User: The target is an XRE family transcriptional regulator from Pseudonocardiaceae, a family of helix-turn-helix DNA-binding proteins; the chain may be just one domain of it.
Target sequence: MGDIEPTHVDLLISKYANGRSIAEIERENGLTAGALGHHLKPSQRGGAPKFEVLMRFVAALDAPLREVSSAFFADAGAAMDGGEPLPPRAVRLTEQYLGLDPTRRRIADRMIQALVDDQTAETR
Starting binder, a 115-residue nanobody: QVQLQESGGGLVQAGGSLRLSCAASGSTISNNRMTWYRQAPGKQREWVATMNRFGFLNYASSVEGRFTLSRDNAKNTVYLQMNSLKPEDTAVYYCNLRRGSSQYWGQGTQVTVSS

Predicted complex (target, then binder):
Amino acid sequence: MGDIEPTHVDLLISKYANGRSIAEIERENGLTAGALGHHLKPSQRGGAPKFEVLMRFVAALDAPLREVSSAFFADAGAAMDGGEPLPPRAVRLTEQYLGLDPTRRRIADRMIQALVDDQTAETR
Amino acid sequence: QVQLQESGGGLVQAGGSLRLSCAASGSTISNNRMTWYRQAPGKQREWVATMNRFGFLNYASSVEGRFTLSRDNAKNTVYLQMNSLKPEDTAVYYCNLRRGSSQYWGQGTQVTVSS
């Protein structure tokens, strides 16, 4: 398999699974087999998930609703766009940035600008 | 800085009971996922019981009806009441706390059930 970028939902799972498989998480939460895994199939992520599915992931992963919904809707939006979608990591970084308070956003802005400036100087 | 300390393990005859405790420090238990796992020698770690951050309880089928998970928020401690113990329940029992994307483990307490 080539260099396939992880989806936003893949990154969400990686962050909150704590080394567990999806099947293990399903069992620990009293869910039937596939109750989470079904919604992780690529064929199932072309549209917006129902609220009950979002809450299932919130409860099972111990993840905030904002992060769960953002991941699922970002992947659904990317699948529905006719153009070139942003890489999932770029969308995730945007979400993380928007989750910062104003002071940390200003710090992040300066850090990113320093990297941009450094790269620009190198290519000149 | 989050620490978990299990206690209450020991040797007991089949059909007997034990109550395990997991005292937490550095984090409250009331808004976090608290899980017991067990591991017998030479076997993979096995999930036993979970209290999720909303307070809902789930049990492995092998222990449902025999084990009861509860908590005491004033003592910041979760309990695993183990009744009708079987030799198959013999293992080191580990307490686990999950807080969002982080997790923490205790050192474990040995439970041995003789036939």
What does the site look like, and how does the binder meet it?

Reply: The site combines helix residues K15, Y16, R27, E28, N29, A59 and A60 with loop residues N18, R20, G30 and D62. It is mostly polar, with acidic spots at E28 and D62 and basic ones at K15, R20 and R27. On the binder, R33 in CDR1 reaches D62, CDR2 covers E28, N29 and A59, and CDR3 lies along K15, Y16, N18 and R20. Framework residues Y37 and W47 add contacts around E28. Binder numbering simply counts along the chain, not by an antibody scheme. Structures and binding verdicts alike are computed, not measured: each verdict rests on a model's predicted score for the interface.

User: Take a variant with two mutations, R33K in CDR1 and S101T in CDR3. Do they impair binding of this binder to the target?

Reply: Yes, binding is predicted to be badly impaired, so the starting design stays the current lead. R33 forms a salt bridge with target D62 and hydrogen bonds to N29 and the backbone of A59 and A60, though it also sits near the like-charged R20. S101 rests against K15 and Y16, and its backbone hydrogen-bonds to N18. Neither new side chain is placed reliably. Lysine keeps the charge but offers fewer hydrogen bonds than arginine, which may matter; the pair can't be separated.

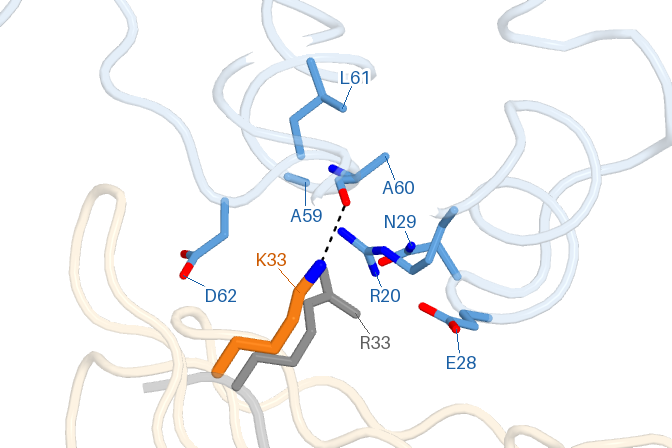
R33K in close-up, with the old side chain gray, the new one orange and target residues including N29, A59, A60 and D62 blue. Dashes in these pictures mark polar contacts in a single prediction; only those that persist from model to model count as bonds in the text.

User: Would N58S, in CDR2, help or hurt the interaction with the target?

Reply: Hurt, and by a large margin in the prediction; the current lead is unchanged. N58 lies against target E28 and N29. The model gives no dependable position for S58, so its contacts can't be read. Serine is polar too, but smaller, so it probably covers less of that surface.

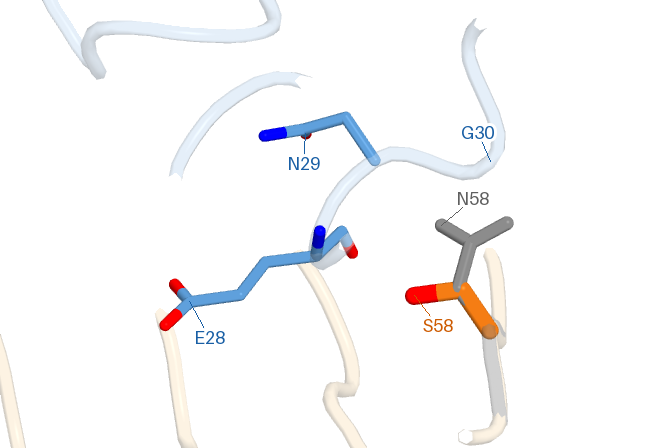
N58S laid onto the earlier design's pose, beside target E28, N29 and G30.

User: Next, F54R in CDR2 together with R98K in CDR3. Is their effect on affinity positive, negative, or null?

Reply: Negative, strongly so by prediction, and the lead stands. F54 sits against target A59, while R98 lies along N18 and R20, close to R20's like charge. Neither replacement has a trustworthy placement. F54R trades an aromatic ring for a charge beside a small nonpolar residue, a plausible cost, but R98K changes at the same time and the blame can't be divided.

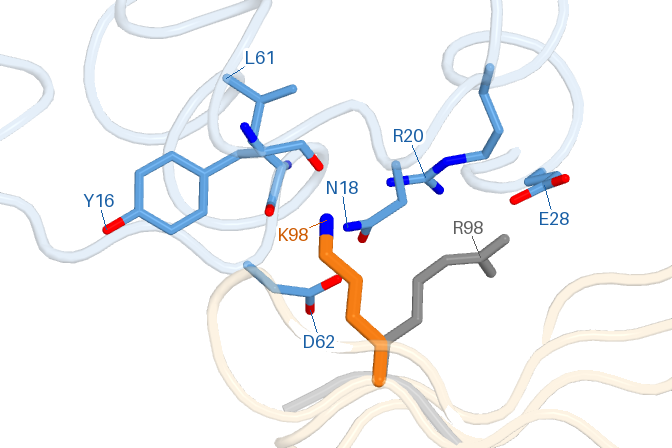
R98K laid onto the earlier design's pose, near target N18, R20 and E28.

User: True or false: T50R, in CDR2, would boost the binder's affinity for the target.

Reply: False; predicted affinity drops sharply, and the current lead remains. T50 makes only slight contact with target E28. An arginine could in principle pair with that acid, but the model doesn't settle on a position for it. The much larger side chain may simply not fit here, though the contacts can't confirm that.

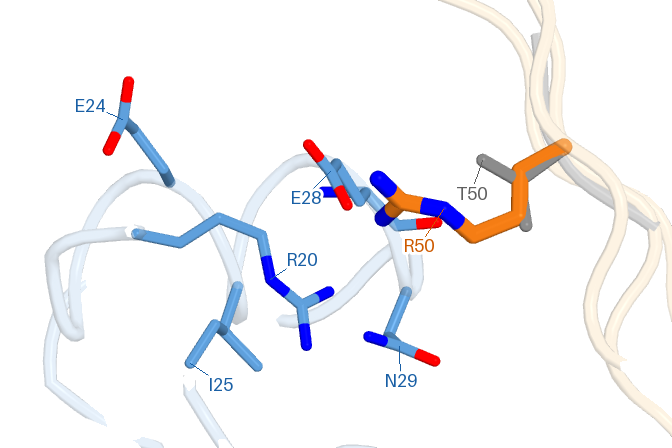
T50R laid onto the earlier design's pose, with target R20, E28 and N29 among the residues drawn.

User: Say we engineered three CDR3 mutations into the binder: R98K, G100P and S102D. Gain, loss, or no real change in binding?

Reply: Loss, and a large one as modelled, so nothing carries forward. R98 runs along target N18 and R20, G100 grazes Y16, N18 and D62, and S102 just reaches N18. None of the three new residues is confidently placed. Proline stiffens a backbone that glycine leaves flexible, which could disturb the loop, but with three changes at once no single one can be held responsible.

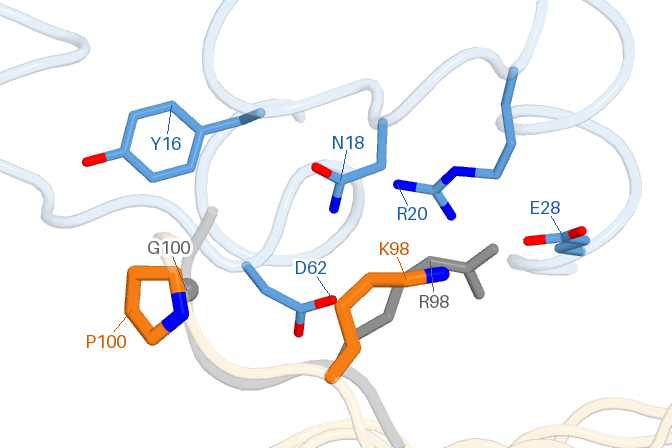
R98K and G100P in close-up, with target Y16, N18, R20, E28 and D62.

User: Quick sanity check on G100L, also in CDR3: gain, loss, or wash?

Reply: Loss, a plain one in the prediction, and the current lead holds. G100 has only light contact with target Y16, N18 and D62. L100 gains a contact, lying against P64, yet the variant still scores worse. A bulky side chain where there was none may cost the loop more than that contact returns.

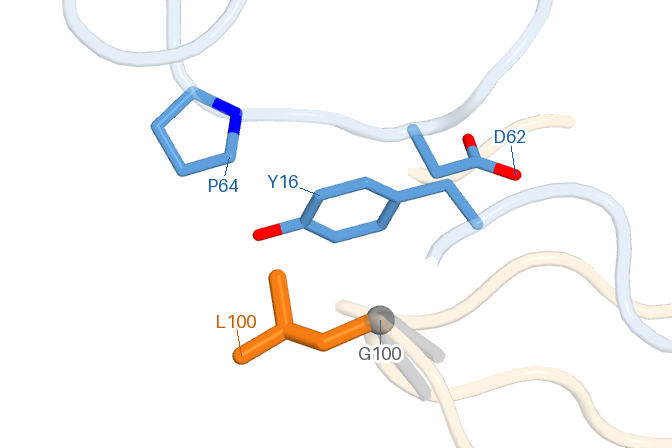
G100L in the new pose with the old binder laid over it, near target Y16, D62 and P64.

User: Does S101V, in CDR3, impair binding of this binder to the target?

Reply: Yes, predicted binding is impaired, clearly though not drastically, and the lead is kept. S101 touches target K15 and Y16 and hydrogen-bonds to N18 through its backbone. V101 has no reliable placement. Since that hydrogen bond doesn't use the serine side chain, losing the hydroxyl is no obvious culprit, and the contacts leave the result unexplained.

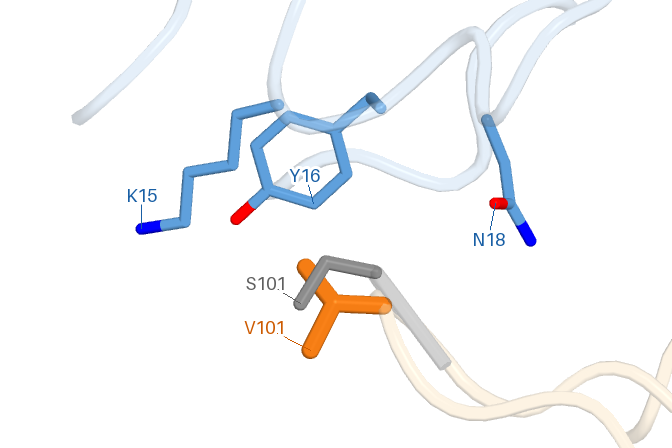
S101V in close-up, beside target K15, Y16 and N18.

User: Would N58D, in CDR2, help or hurt the interaction with the target?

Reply: Hurt, severely according to the prediction; the current lead doesn't change. N58 sits against target E28 and N29. Aspartate is nearly the same size as asparagine but negatively charged, so repulsion from E28 is a likely reason. The model doesn't place D58 confidently enough to show it.

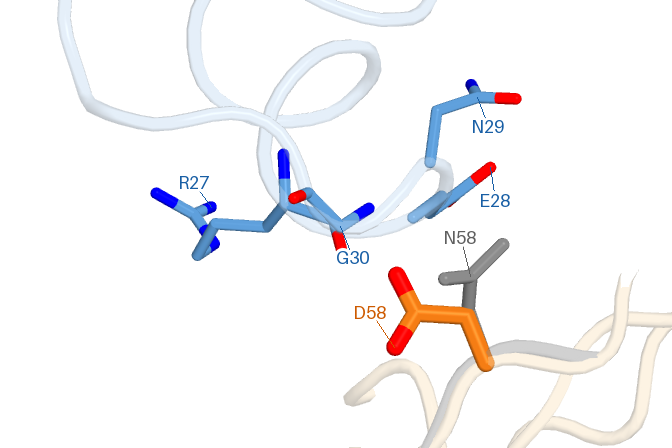
N58D laid onto the earlier design's pose, near target R27, E28, N29 and G30.

User: What about F54Y in CDR2 with G100N and S101T in CDR3? Is the combined effect on affinity positive, negative, or null?

Reply: Negative, and large in the prediction, so the lead stays put. F54 rests on target A59, G100 skims Y16, N18 and D62, and S101 contacts K15 and Y16 while its backbone bonds to N18. All three replacements lack a dependable position. F54Y keeps the aromatic ring, but G100N adds a side chain where there was none, which may crowd the loop. The three effects can't be told apart.

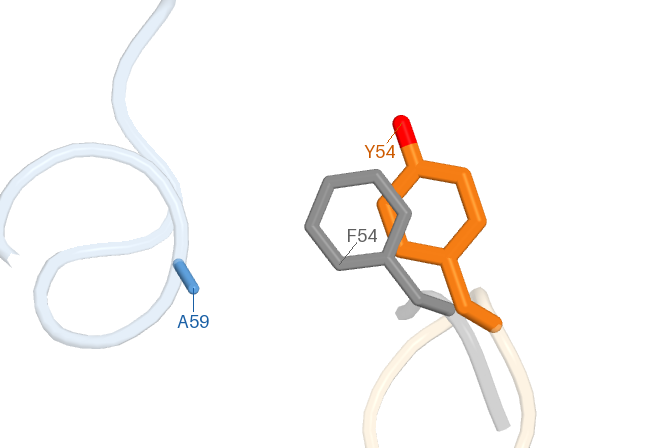
F54Y laid onto the earlier design's pose, beside target A59.

User: True or false: I29V and R33T in CDR1, combined with N52K in CDR2, would boost the binder's affinity for the target.

Reply: True, affinity is predicted to go up, and this variant becomes the current lead. R33 gives up its salt bridge with target D62 and its hydrogen bonds to N29, A59 and A60; T33 keeps one hydrogen bond to D62. N52 had no lasting contact, but K52 takes up the salt bridge with D62 and hydrogen-bonds to N29 and the backbone of A59. Residue 29 touches nothing before or after. R53 loses its contact with D62 and F54 its contact with A59. The positive charge facing D62 has in effect moved from 33 to 52, away from a spot close to R20, which may be the benefit, though the three mutations aren't tested apart.

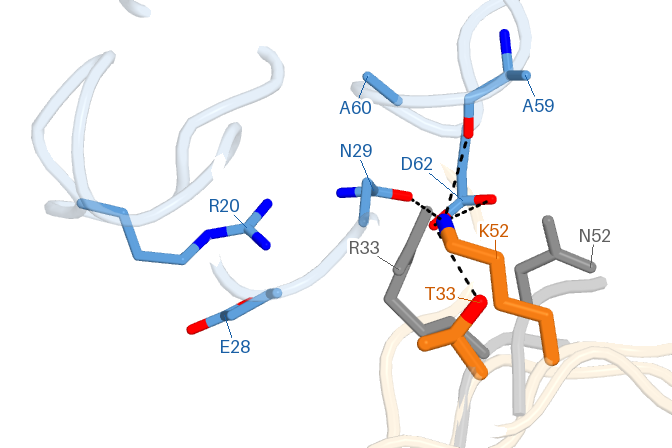
R33T and N52K in close-up, with target R20, E28, N29, A59, A60 and D62.

User: From that new lead, say we engineered in F56T and N58Q in CDR2 plus R98Y in CDR3. Gain, loss, or no real change in binding?

Reply: Loss, a large one by prediction, and the current lead is retained. In this lead F56 lies against target N29, N58 hydrogen-bonds to the backbone of R27, and R98 forms a salt bridge with E28 while lying against R20. None of the new side chains is reliably positioned. R98Y removes the charge that pairs with E28, a probable cost, but the other two changes may contribute.

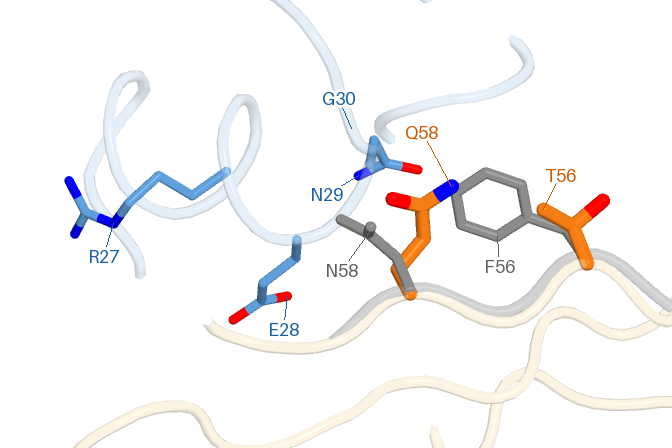
N58Q and F56T laid onto the earlier design's pose, near target R27, E28, N29 and G30.

User: Quick sanity check on G100T, in CDR3: gain, loss, or wash?

Reply: Loss, and a heavy one in the model's estimate; the lead is untouched. Here the contacts don't explain the result: T100 brushes the same target residues as G100 did, Y16, N18 and D62. Strain from adding a side chain to the loop is possible, but that is only an inference.

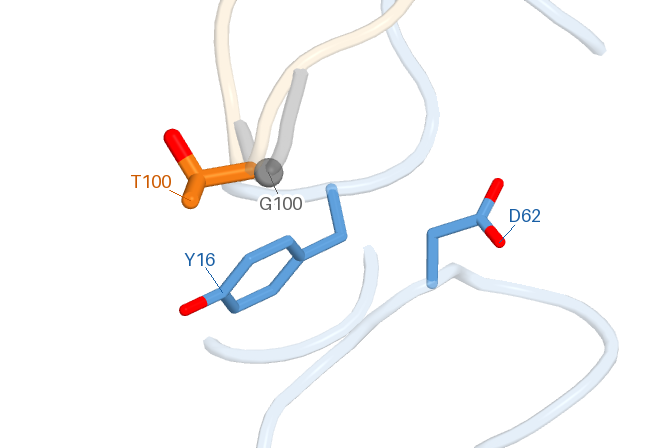
G100T in close-up, beside target Y16 and D62.

User: Do T50Q and N58V, both in CDR2, impair binding of this binder to the target?

Reply: Yes, binding is expected to be strongly impaired, and the current lead remains. T50 has slight contact with target E28, and N58 hydrogen-bonds to the backbone of R27. Neither replacement gets a confident position. Valine's side chain can't make a hydrogen bond, so N58V probably forfeits that link, though T50Q may add to the damage.

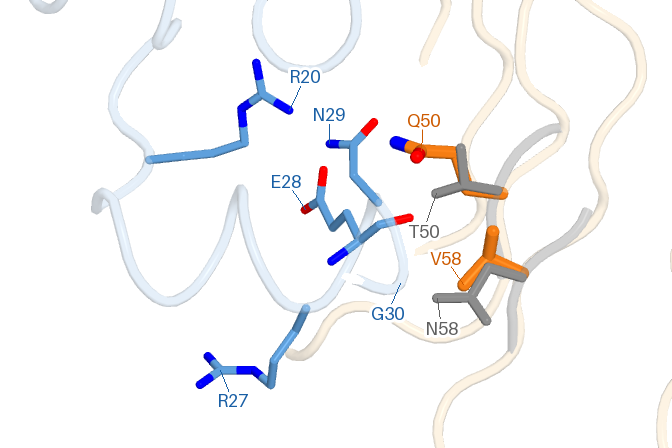
N58V and T50Q laid onto the earlier design's pose, with target R20, R27, E28, N29 and G30.

User: Would T50Y and N58L, at the same two CDR2 positions, help or hurt the interaction with the target?

Reply: Hurt, again by a wide predicted margin, so the lead is kept. The starting contacts are the same: T50 lightly meets target E28, and N58 bonds to the backbone of R27. Leucine, like valine, has no side-chain group to make that bond. Y50 is also far larger than threonine, and with neither residue well placed, the two effects stay tangled.

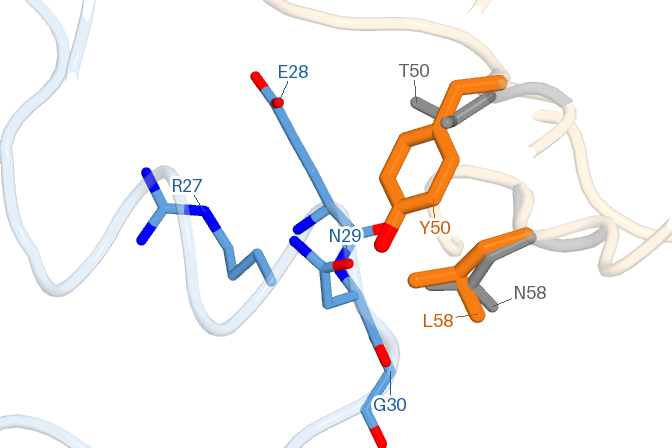
N58L and T50Y laid onto the earlier design's pose, near target R27, E28, N29 and G30.

User: Now T50R and N58D in CDR2 with S101R in CDR3. Is the effect on affinity positive, negative, or null?

Reply: Negative, with a large predicted drop; the current lead stands. T50R and N58D each scored far worse alone in the starting design. S101, which touches target K15 and Y16 and bonds to N18 through its backbone, now becomes a positive residue beside the positive K15, a likely clash of charge. None of the three is confidently placed, so their shares can't be assigned.

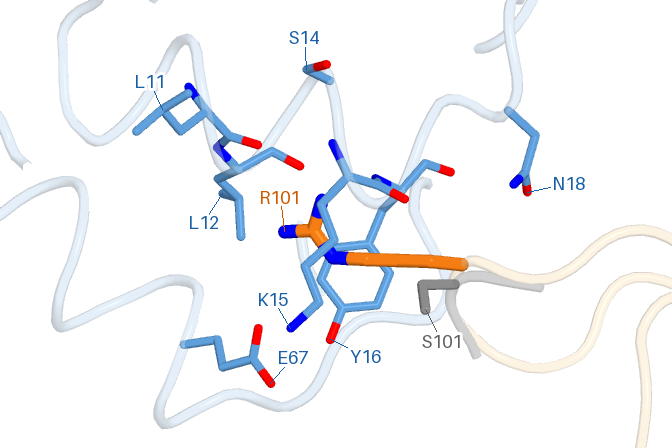
S101R laid onto the earlier design's pose, with target K15, Y16, N18 and E67 among the residues drawn.

User: True or false: K52S in CDR2 plus S101T in CDR3 would boost the binder's affinity for the target.

Reply: False; affinity is predicted to fall a long way, and the lead doesn't move. K52 holds a salt bridge with target D62 and hydrogen bonds to N29 and the backbone of A59. Uncharged serine can't form that salt bridge, which probably hurts. S101T changes a residue touching K15 and Y16, so it may share the blame, and neither new side chain has a clear position.

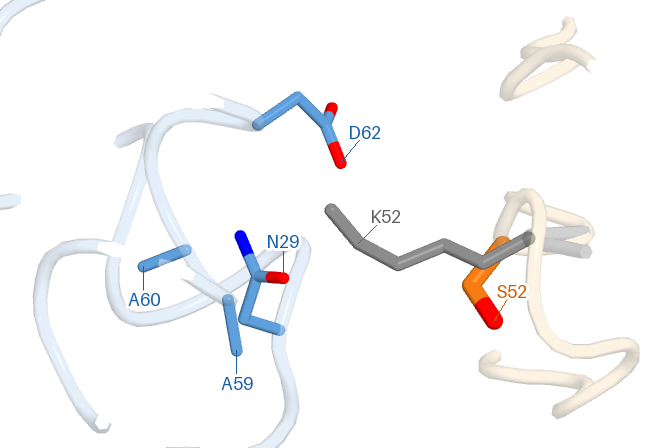
K52S laid onto the earlier design's pose, near target N29, A59, A60 and D62.

User: Say we engineered F56V, in CDR2, into the binder. Gain, loss, or no real change in binding?

Reply: Gain, by prediction, and F56V joins the current lead. It comes despite a lost contact: F56 lies against target N29, while V56 has no lasting contact with the target. The contacts therefore don't explain the improvement. They suggest only that the aromatic ring wasn't earning much there. As a single mutation, F56V does own this result.

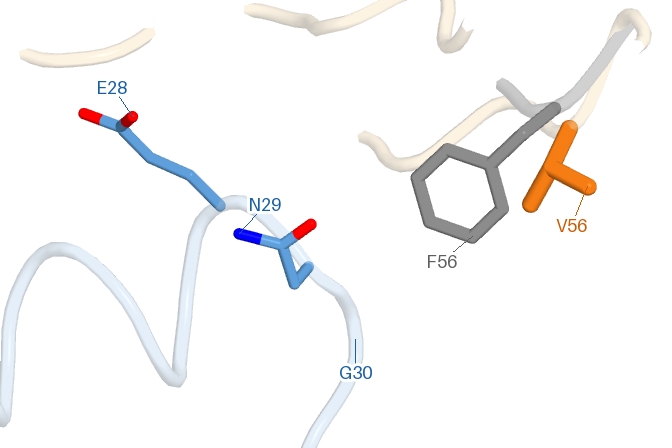
F56V in close-up, beside target E28, N29 and G30.

User: Quick sanity check on Q103Y, in CDR3: gain, loss, or wash?

Reply: Loss, a large one in the prediction, so the current lead keeps Q103. That glutamine lies against target N18 and hydrogen-bonds to its backbone. Y103 still lies against N18 but hydrogen-bonds to R20 instead, and the backbone bond from the binder's S101 to N18 disappears too. The new bond to R20 apparently doesn't repay the two lost at N18.

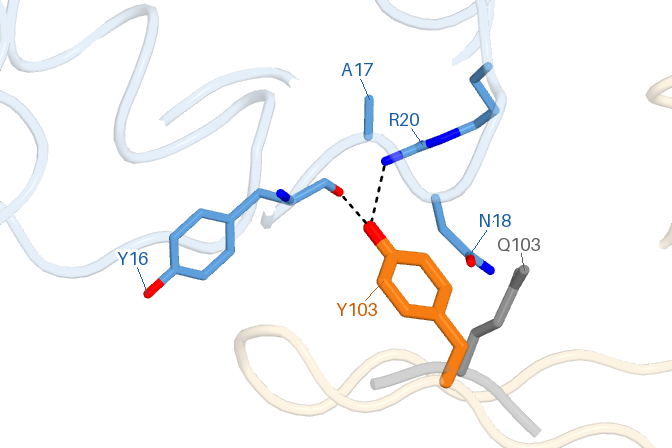
Q103Y in close-up, with target Y16, A17, N18 and R20.

User: Do F54D in CDR2 and S101P in CDR3 impair binding of this binder to the target?

Reply: No, they are predicted to improve it, and the pair is carried into the current lead. Residue 54 has no lasting target contact before or after. P101 keeps everything S101 had: contact with target K15 and Y16, and the backbone hydrogen bond to N18. Since the contacts match, they don't explain the gain. Proline's rigidity may help hold the loop, but F54D could equally matter.

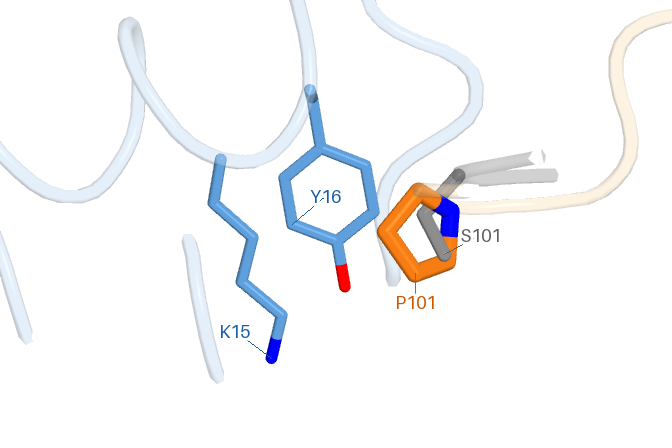
S101P in close-up, beside target K15 and Y16.

User: That was the last variant. Which design ends up best?

Reply: The last lead, carrying I29V, R33T, N52K, F54D, F56V and S101P. It is predicted to bind far better than the starting design, and its modelled interface is confident.
Final binder: QVQLQESGGGLVQAGGSLRLSCAASGSTVSNNTMTWYRQAPGKQREWVATMKRDGVLNYASSVEGRFTLSRDNAKNTVYLQMNSLKPEDTAVYYCNLRRGPSQYWGQGTQVTVSS

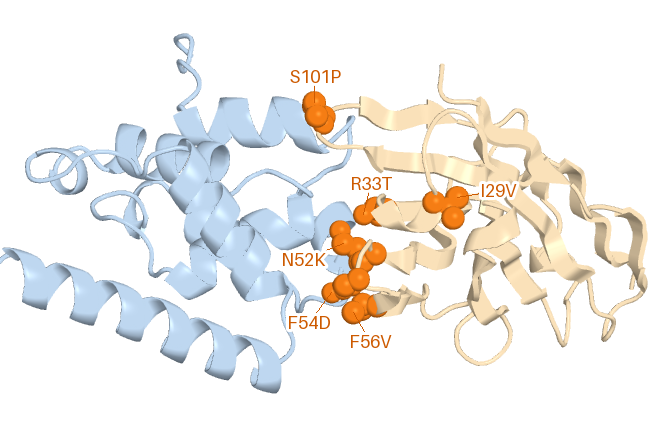
The whole final complex, target pale blue and binder pale orange, with side chains that differ from the start shown as orange spheres.

User: So what does this target want from a binder?

Reply: The predictions favor positive charge aimed at the target's two acids, without crowding. In the final model K52 and R53 both form salt bridges with D62, T33 adds a hydrogen bond, and R98 pairs with E28. Keep arginine at 98: lysine and tyrosine there appear only in losing variants, though always alongside other mutations. K52 looks valuable on the same terms, since its gain and its loss both came in combinations.

Position 58 wants asparagine. Serine and aspartate each fail alone, and glutamine, valine and leucine fail in company. A negative charge facing E28 looks especially unwise. Q103 should stay to hold N18, since tyrosine does much worse. Y37 and W47, which cover E28 and R27, were never varied, so their importance is only presumed from their contacts.

Small residues suit the tight spots. Keep threonine at 50, where arginine fails alone and glutamine and tyrosine fail in combinations. Keep glycine at 100, where leucine and threonine each lose alone and proline and asparagine lose in combinations. At 101, proline is the favored choice, but on the strength of a paired gain; valine loses alone, and threonine and arginine only in groups.

Aromatic bulk at 54 and 56 seems dispensable. Valine at 56 helps by itself, while aspartate at 54 is backed only by its pairing with S101P. Contact counting alone would have missed both, so a lost contact isn't proof of a worse binder, nor a new one proof of a better. Whether any of these designs truly binds remains unknown until it is measured.